A glutamate projects from a helix of the bacterial damage-inducible protein DinB, and both helices of a 66-residue minibinder meet over it in the starting model. Around it lie histidine, tyrosine and small hydrophobic side chains, with charged residues toward the rim.

The target sequence is: MNTETNFLTIVTESFKGMKKQAESAMEQLSLEELHYTPNGESNSIAVLVKHMSGNLKSRFSSFLTEDGEKPDRRRDEEFIGAFKSKEELLRTWNAGWNILFETLDDMTDDDLARTITIRSEPYSAINAIQRAVIHQSGHVGQIVYIAKMIKGDSWQTLSIARGQSEKFTDSHSAQYKK

The starting binder is: NDDDDDDDEYREYLRKEIEEAMKNHTEGHEEAMEEAGDNEKKKKRLRKIHRNVMRFFREQLKRLFQ

A model of the two together, with the target as the first chain:
Amino acid sequence: MNTETNFLTIVTESFKGMKKQAESAMEQLSLEELHYTPNGESNSIAVLVKHMSGNLKSRFSSFLTEDGEKPDRRRDEEFIGAFKSKEELLRTWNAGWNILFETLDDMTDDDLARTITIRSEPYSAINAIQRAVIHQSGHVGQIVYIAKMIKGDSWQTLSIARGQSEKFTDSHSAQYKK
Amino acid sequence: NDDDDDDDEYREYLRKEIEEAMKNHTEGHEEAMEEAGDNEKKKKRLRKIHRNVMRFFREQLKRLFQ
């Protein structure tokens, strides 16, 4: 019935939620800490930001009309996450998300069943969006984990500050009263 | 090889971006060291992080021109 309309609303809220979760983690870190590489095989948060933004740009620019692997995408460069400031990092971060949100906001229910391609392989638009949820959510988890590792005892909980869960619960519940 | 040689322009752009990042990170590190004052434990942590970050940037520059 309105499953596609409900899907676009629900998935948009899911993306907004994971975006905010990652931002709360990154806000606690200095520019240097955002670039800290835990070991030779792990990516810094800065590299993850570059990779996530590049992925969103590739998948969702002209989402319904162009292949999801753009010819100008430079995957190797995504691992050269070298930001000069937190402001530059956040601009890159937001640029990818803005493309996604503008795409989802412009879509209709009928668009969800359309066939698109990623590297010439066919996907329904809804399946391609779900693929992006899985991919971005996994990297948000990595960002949060690395941030917690760096901050140790000074870490603030992403959704609710440590020791303040009762205040959040009361406020959150009040917004759902009839 | 079938690539055009304009990749040199792109590599030069990336080199400049990384070198500017290294400069900005060094300036920020120096400011953080000043703010730490006599807190030797914090300064030791700041130095560890800064060395890690600068090693990463130097490795990226090296890979860019191989």

Every structure here is a model, and every gain, loss or absence of effect is calculated rather than measured. Each variant is compared with the parent, the best design up to that point, and all changes are made in the binder.

The first variant combines p.Tyr10Lys and p.Gln60Lys. Tyr10, in the first helix, rests against the target's Arg74 and Glu77, while Gln60, in the second, lies against its Ile80. The pair is predicted to boost binding and becomes the parent. Lys10 has no stable partner, but Lys60 keeps the Ile80 contact and adds a hydrogen bond to the backbone of target Phe79. Lysine's long carbon chain and terminal amine may suit this spot, although the two changes are not separated.

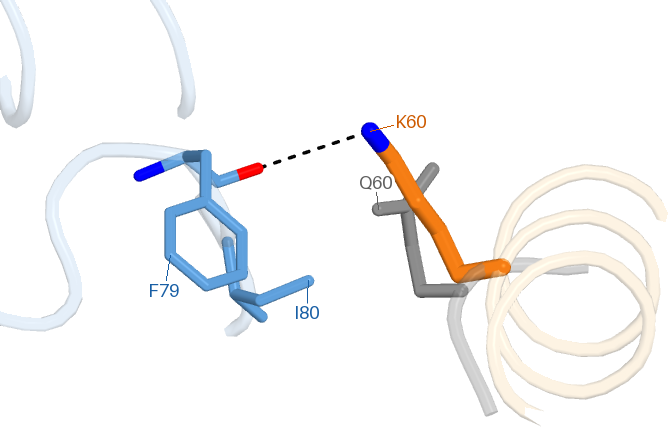
The change p.Gln60Lys beside target Phe79 and Ile80, with the old side chain in gray, the new one in orange and target residues in blue. Here and below, any dashes link polar atoms that lie close in one sampled model; the discussion ignores those that don't recur across predictions.

The changes p.Ile18Thr and p.Lys60Leu alter residues that meet the target's Ile80 from opposite binder helices. A large loss is predicted, and the variant cannot be placed reliably on the target. Threonine offers less hydrophobic surface than isoleucine, and leucine cannot make lysine's side-chain hydrogen bond, so either could be responsible.

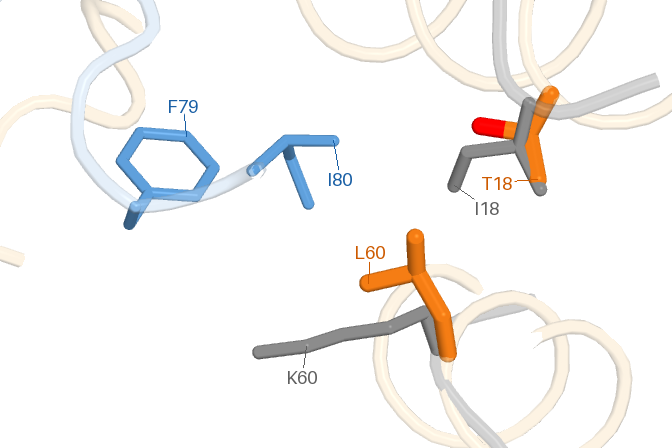
The changes p.Lys60Leu and p.Ile18Thr, laid onto the parent's pose, near target Phe79 and Ile80.

Next come p.Lys10Val, p.His25Asn and p.Asn52Phe. Lys10 is unengaged. His25 lies against the target's Leu31, Glu32 (the central glutamate) and His35, and hydrogen-bonds to Glu32 and the Phe83 backbone. Asn52 meets the target's Tyr36 and Thr37, bonding to the latter's backbone. Together the changes are predicted to diminish binding sharply, and no dependable complex emerges. Phenylalanine cannot replace the hydrogen bond of Asn52, which is one possible cause among several.

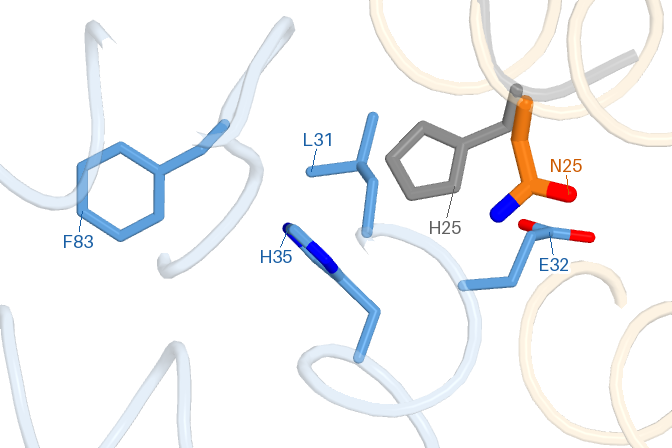
The change p.His25Asn, laid onto the parent's pose, with target Leu31, Glu32, His35 and Phe83.

Along the first helix, p.Glu17Val, p.Ile18Val and p.Ala21Gly replace a salt bridge partner of the target's Lys84 and residues touching its Ile80 and Ala82, respectively. The result is a large predicted loss. Val18 still reaches Ile80, but Val17 and Gly21 only graze the target. Binder Lys10 gains a salt bridge to target Asp76, while the hydrogen bonds from binder His25 to target Phe83 and from binder His50 to target Glu32 disappear. Smaller side chains may loosen the fit, and glycine also tends to destabilize helices.

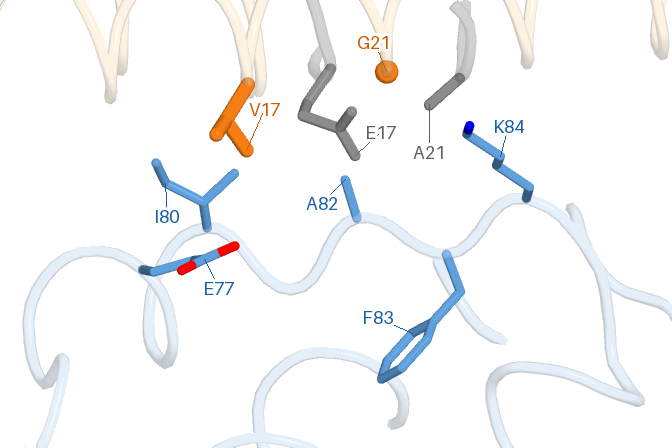
The changes p.Glu17Val and p.Ala21Gly opposite target Glu77, Ile80, Ala82, Phe83 and Lys84.

In the variant carrying p.Tyr13Pro and p.Glu20Met, the original tyrosine has no lasting contact and the glutamate leans against the target's Lys84. Predicted binding falls steeply, leaving the binder's position uncertain. Proline lacks the backbone amide hydrogen that a helix needs, so it may disturb the fold even away from the interface. The methionine's effect cannot be separated from this.

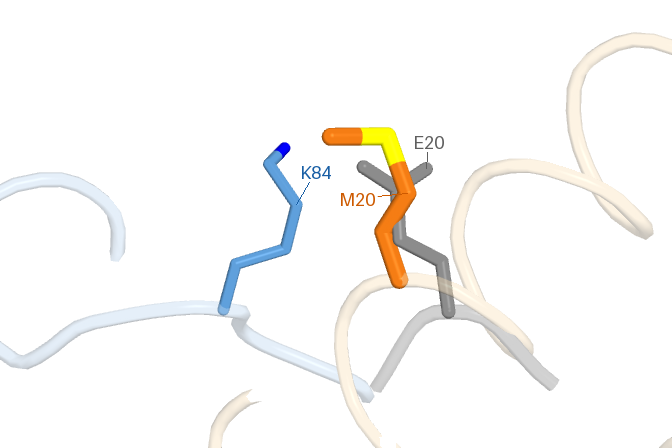
The change p.Glu20Met beside target Lys84.

The single change p.Phe57Lys replaces a ring in the second helix that sits against the target's His35 and Ala82. It is predicted to diminish binding greatly, and no trustworthy arrangement of the complex is found. The likely reason is that a flexible, charged chain cannot stand in for a broad nonpolar ring between these residues.

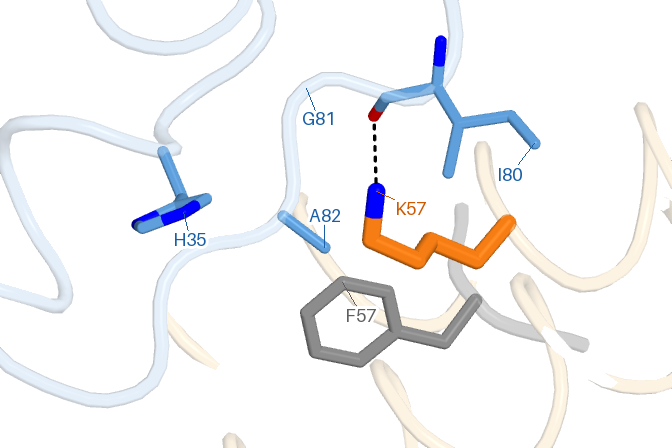
The change p.Phe57Lys among target His35, Ile80, Gly81 and Ala82.

With p.Asn52Tyr and p.Lys60Phe, aromatic rings replace the residues that hydrogen-bond to the target backbone at Thr37 and Phe79. A large predicted loss follows, again without a reliable placement. Phenylalanine has no side-chain donor, and tyrosine holds its hydroxyl much farther out than asparagine holds its amide, so both bonds may be forfeited.

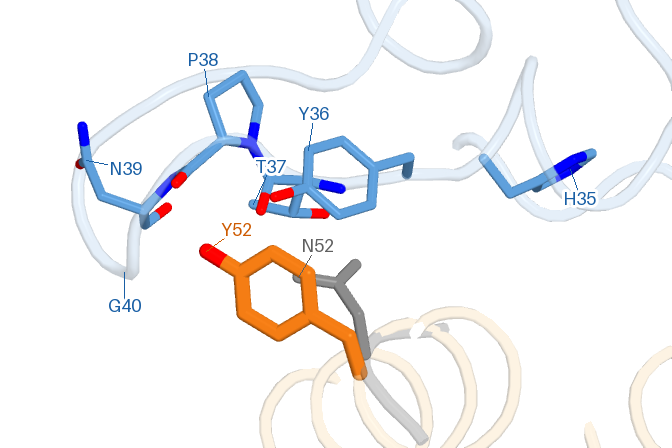
The change p.Asn52Tyr, laid onto the parent's pose, beside the target stretch from His35 to Gly40.

The changes p.Ala21Asp and p.Phe57Met both affect neighbors of the target's Ala82, with Phe57 also touching its His35. This pair is predicted to diminish binding substantially. Asp21 forms a salt bridge with target Lys84, but Met57 only brushes Ala82 and the binder shifts. Binder Leu14, Ile18 and Glu20 lose their contacts with target Glu77, Ile80 and Lys84. A new charge pair apparently does not compensate for a disturbed nonpolar fit.

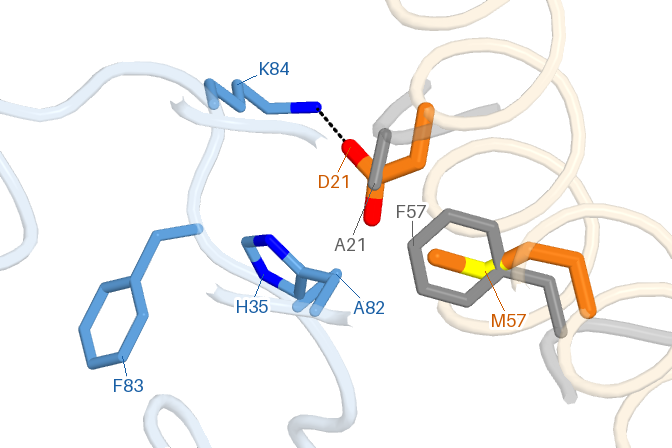
The changes p.Ala21Asp and p.Phe57Met around target His35, Ala82, Phe83 and Lys84.

In the second helix, p.Arg45His replaces an arginine that forms a salt bridge with the target's Glu33, hydrogen-bonds to its Ile150 backbone and lies near the like charge of its Lys151. Predicted binding is essentially unchanged, and the parent stays. His45 hydrogen-bonds to Glu33. Keeping that partner while easing repulsion from Lys151 may offset the interactions given up.

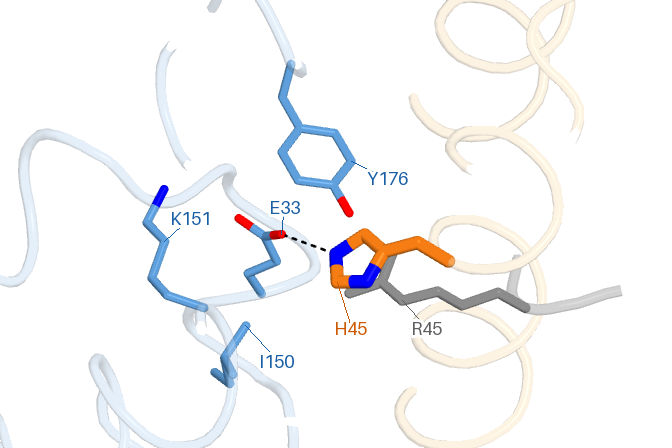
The change p.Arg45His with target Glu33, Ile150, Lys151 and Tyr176.

The change p.Glu17Lys reverses the charge of the residue paired with the target's Lys84. The predicted loss is large. Lys17 finds a salt bridge with target Glu88 but also approaches target Lys50. The binder moves, and its His25 loses the bond to the target's Phe83 backbone. A positive charge among the target's lysines may be what displaces the helix.

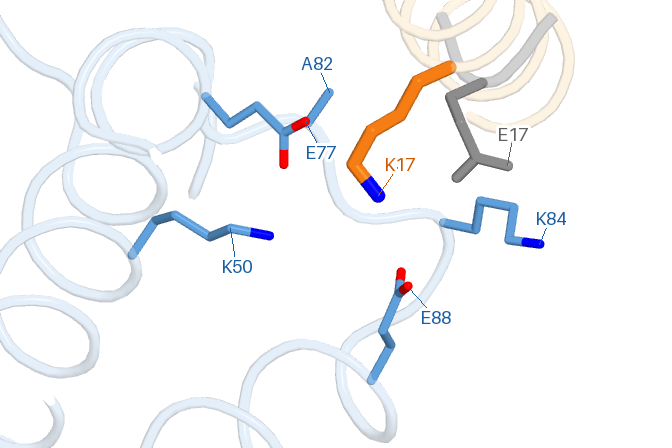
The change p.Glu17Lys among target Lys50, Glu77, Ala82, Lys84 and Glu88.

Another variant joins p.Leu14Glu, p.Ala21Ser and p.Phe57Leu. Leu14 rests against the target's Glu77, Ala21 against its Ala82, and Phe57 against its His35 and Ala82. The combination is predicted to diminish binding severely and yields no credible placement. Glu14 might repel Glu77, while serine adds polarity and leucine removes ring surface near Ala82. Their individual effects are unresolved.

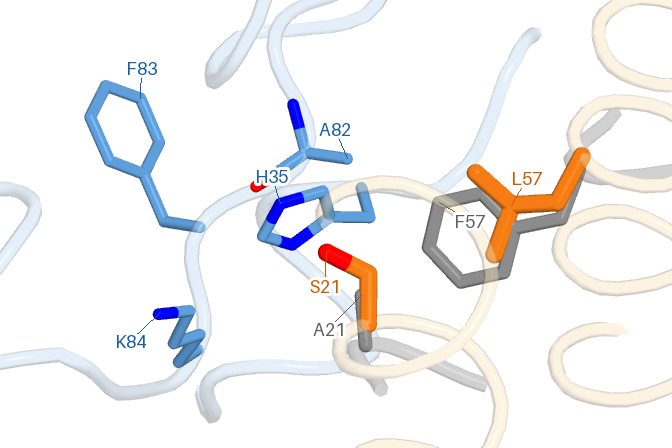
The changes p.Ala21Ser and p.Phe57Leu near target His35, Ala82, Phe83 and Lys84.

The conservative change p.Arg45Lys keeps a positive charge where arginine spans the target's Glu33 and Ile150 backbone. It brings a predicted loss. Lys45 retains the bond to Ile150 but no longer pairs with Glu33. Since histidine keeps Glu33 and is tolerated, reaching this glutamate seems to matter more than carrying a charge.

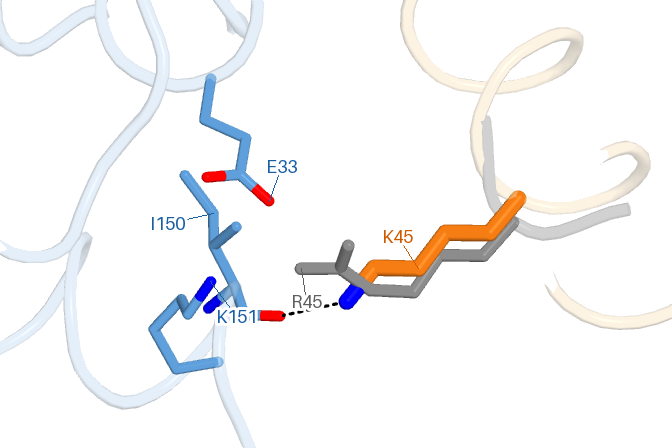
The change p.Arg45Lys with target Glu33, Ile150 and Lys151.

The changes p.Glu20Asp, p.His25Thr and p.Phe56Asn span both helices. Glu20 touches the target's Lys84, His25 contacts its Leu31, Glu32, His35 and Phe83, and Phe56 only skims its Thr37, Val47 and Gly81. A gain is predicted, and all three pass into the new parent. Asn56 hydrogen-bonds to Thr37, Thr25 sits against Leu31 and Glu32, and Asp20 brushes Lys84. Binder Val53 also gains contact with target Tyr36. Exchanging a loosely engaged ring for a polar partner of Thr37 may help, though no change is isolated. The hydrogen bonds of His25, the Glu17 salt bridge and the bond from Lys60 to Phe79 all go, so none appears indispensable.

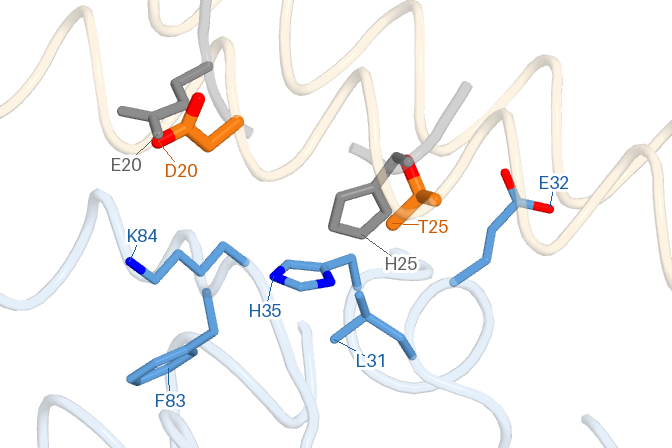
The changes p.His25Thr and p.Glu20Asp with target Leu31, Glu32, His35, Phe83 and Lys84.

In this parent, Glu17 lies near the like charge of target Glu88, and Lys60 both touches target Ile80 and bonds to its backbone. The changes p.Glu17Asn and p.Lys60Arg are predicted to diminish binding. Asn17 makes only glancing contact with target Ala82, and Arg60 stays against Ile80 without the hydrogen bond. Losing that bond may outweigh any relief of repulsion.

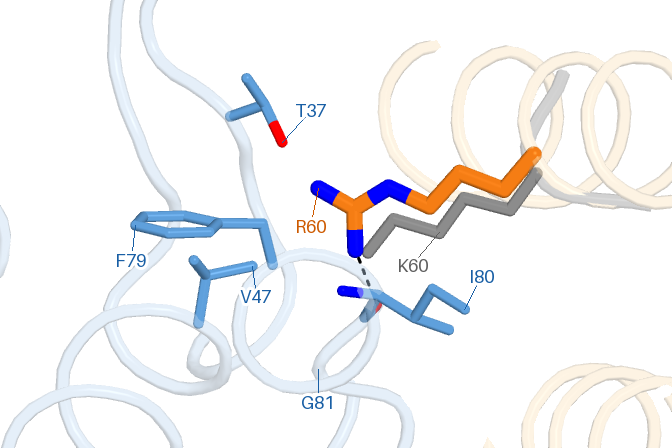
The change p.Lys60Arg among target Thr37, Val47, Phe79, Ile80 and Gly81.

The pair p.Leu14Met and p.Ala21Ser alters the first helix where it meets the target's Glu77 and Ala82. Here the prediction is a large loss. Met14 turns to target Ile80, while Ser21 keeps the Ala82 contact and adds a hydrogen bond to the target's Phe83 backbone. These contacts do not readily explain the result.

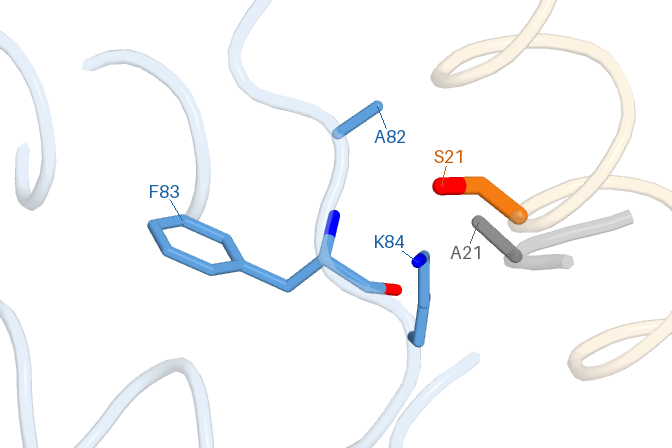
The change p.Ala21Ser beside target Ala82, Phe83 and Lys84.

The change p.Asn24Ala shortens a residue that lies against the target's Lys84 and hydrogen-bonds to its backbone. It is predicted to boost binding and is carried forward. Ala24 still touches Lys84 without the bond, and binder Ala21 now reaches target Phe83. Alanine favors helices, and its small size may let the binder settle closer to this loop.

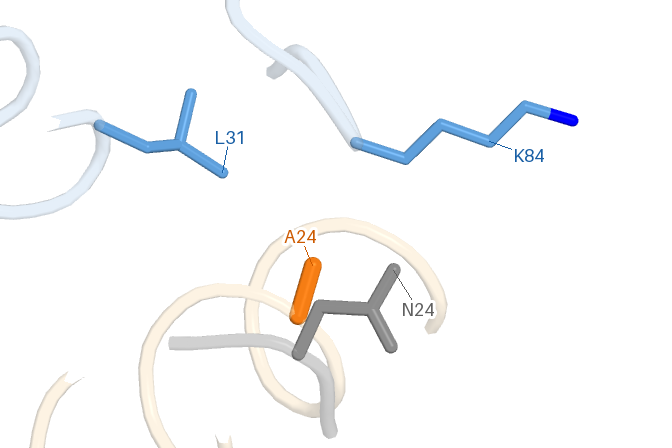
The change p.Asn24Ala with target Leu31 and Lys84.

The change p.Lys10Tyr restores the starting residue in place of a lysine with no persistent contact. It is predicted to leave binding about the same, so the parent is retained. Tyr10 lies against the target's Arg74 and Asp76 and hydrogen-bonds to the latter, while binder Tyr13 bonds to target Glu77. These peripheral contacts seem to add little, which hints that the earlier gain owed more to Lys60.

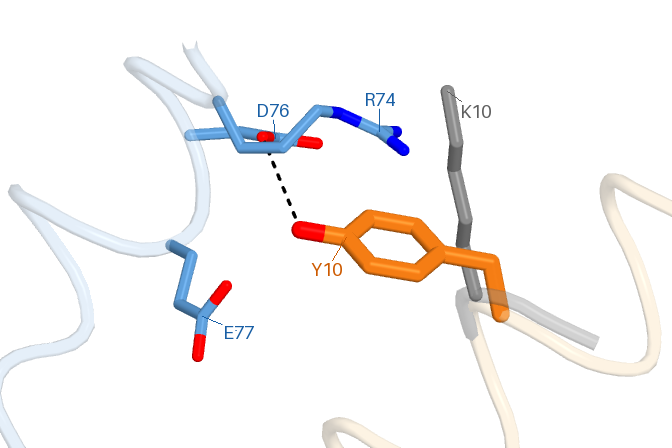
The change p.Lys10Tyr beside target Arg74, Asp76 and Glu77.

The best design overall carries p.Tyr10Lys, p.Glu20Asp, p.Asn24Ala, p.His25Thr, p.Phe56Asn and p.Gln60Lys. Its interface is modelled with confidence, and its predicted gain over the starting binder is large.

Its sequence is: NDDDDDDDEKREYLRKEIEDAMKATTEGHEEAMEEAGDNEKKKKRLRKIHRNVMRNFREKLKRLFQ

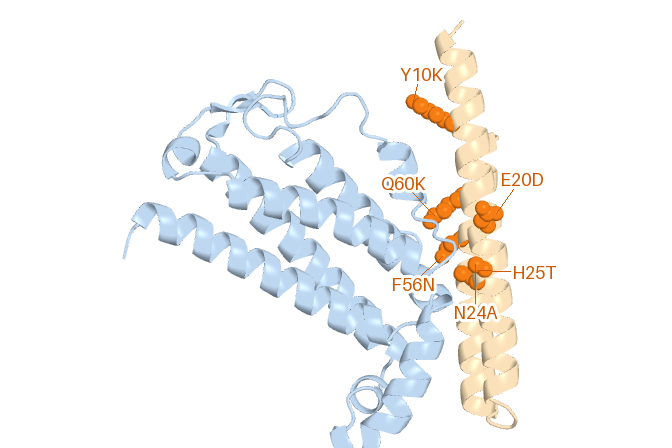
The final complex, with the target in pale blue, the binder in pale orange and the side chains that differ from the start as orange spheres.

For this target, the predictions favor a close nonpolar fit bordered by well-placed hydrogen bonds. Binder Phe57 lies against the target's His35 and Ala82, and every variant replacing it shows a large predicted loss. Small residues suit the target's Ala82 to Lys84 loop, with alanine preferred at binder positions 21 and 24. Binder Leu14 and Ile18 supply hydrophobic contact with target Glu77 and Ile80, although they are changed only in combinations. Binder Thr25, Ile49, His50 and Val53 surround target Glu32, with His50 providing a hydrogen bond. Of these, only position 25 is varied.

At the border, the predictions favor asparagine at binder positions 52 and 56 for target Thr37, and lysine at 60 for the backbone around target Ile80, again on evidence from combined changes. Position 45 is best served by arginine or histidine, which reach target Glu33, while position 10 accepts lysine or tyrosine. The predictions argue against lysine at 17, 45 or 57 and, less directly, against proline or glycine in the first helix and aromatic rings at 52 or 60. An added hydrogen bond or salt bridge does not by itself bring a predicted gain, particularly when it disturbs the fit around the target's Ala82.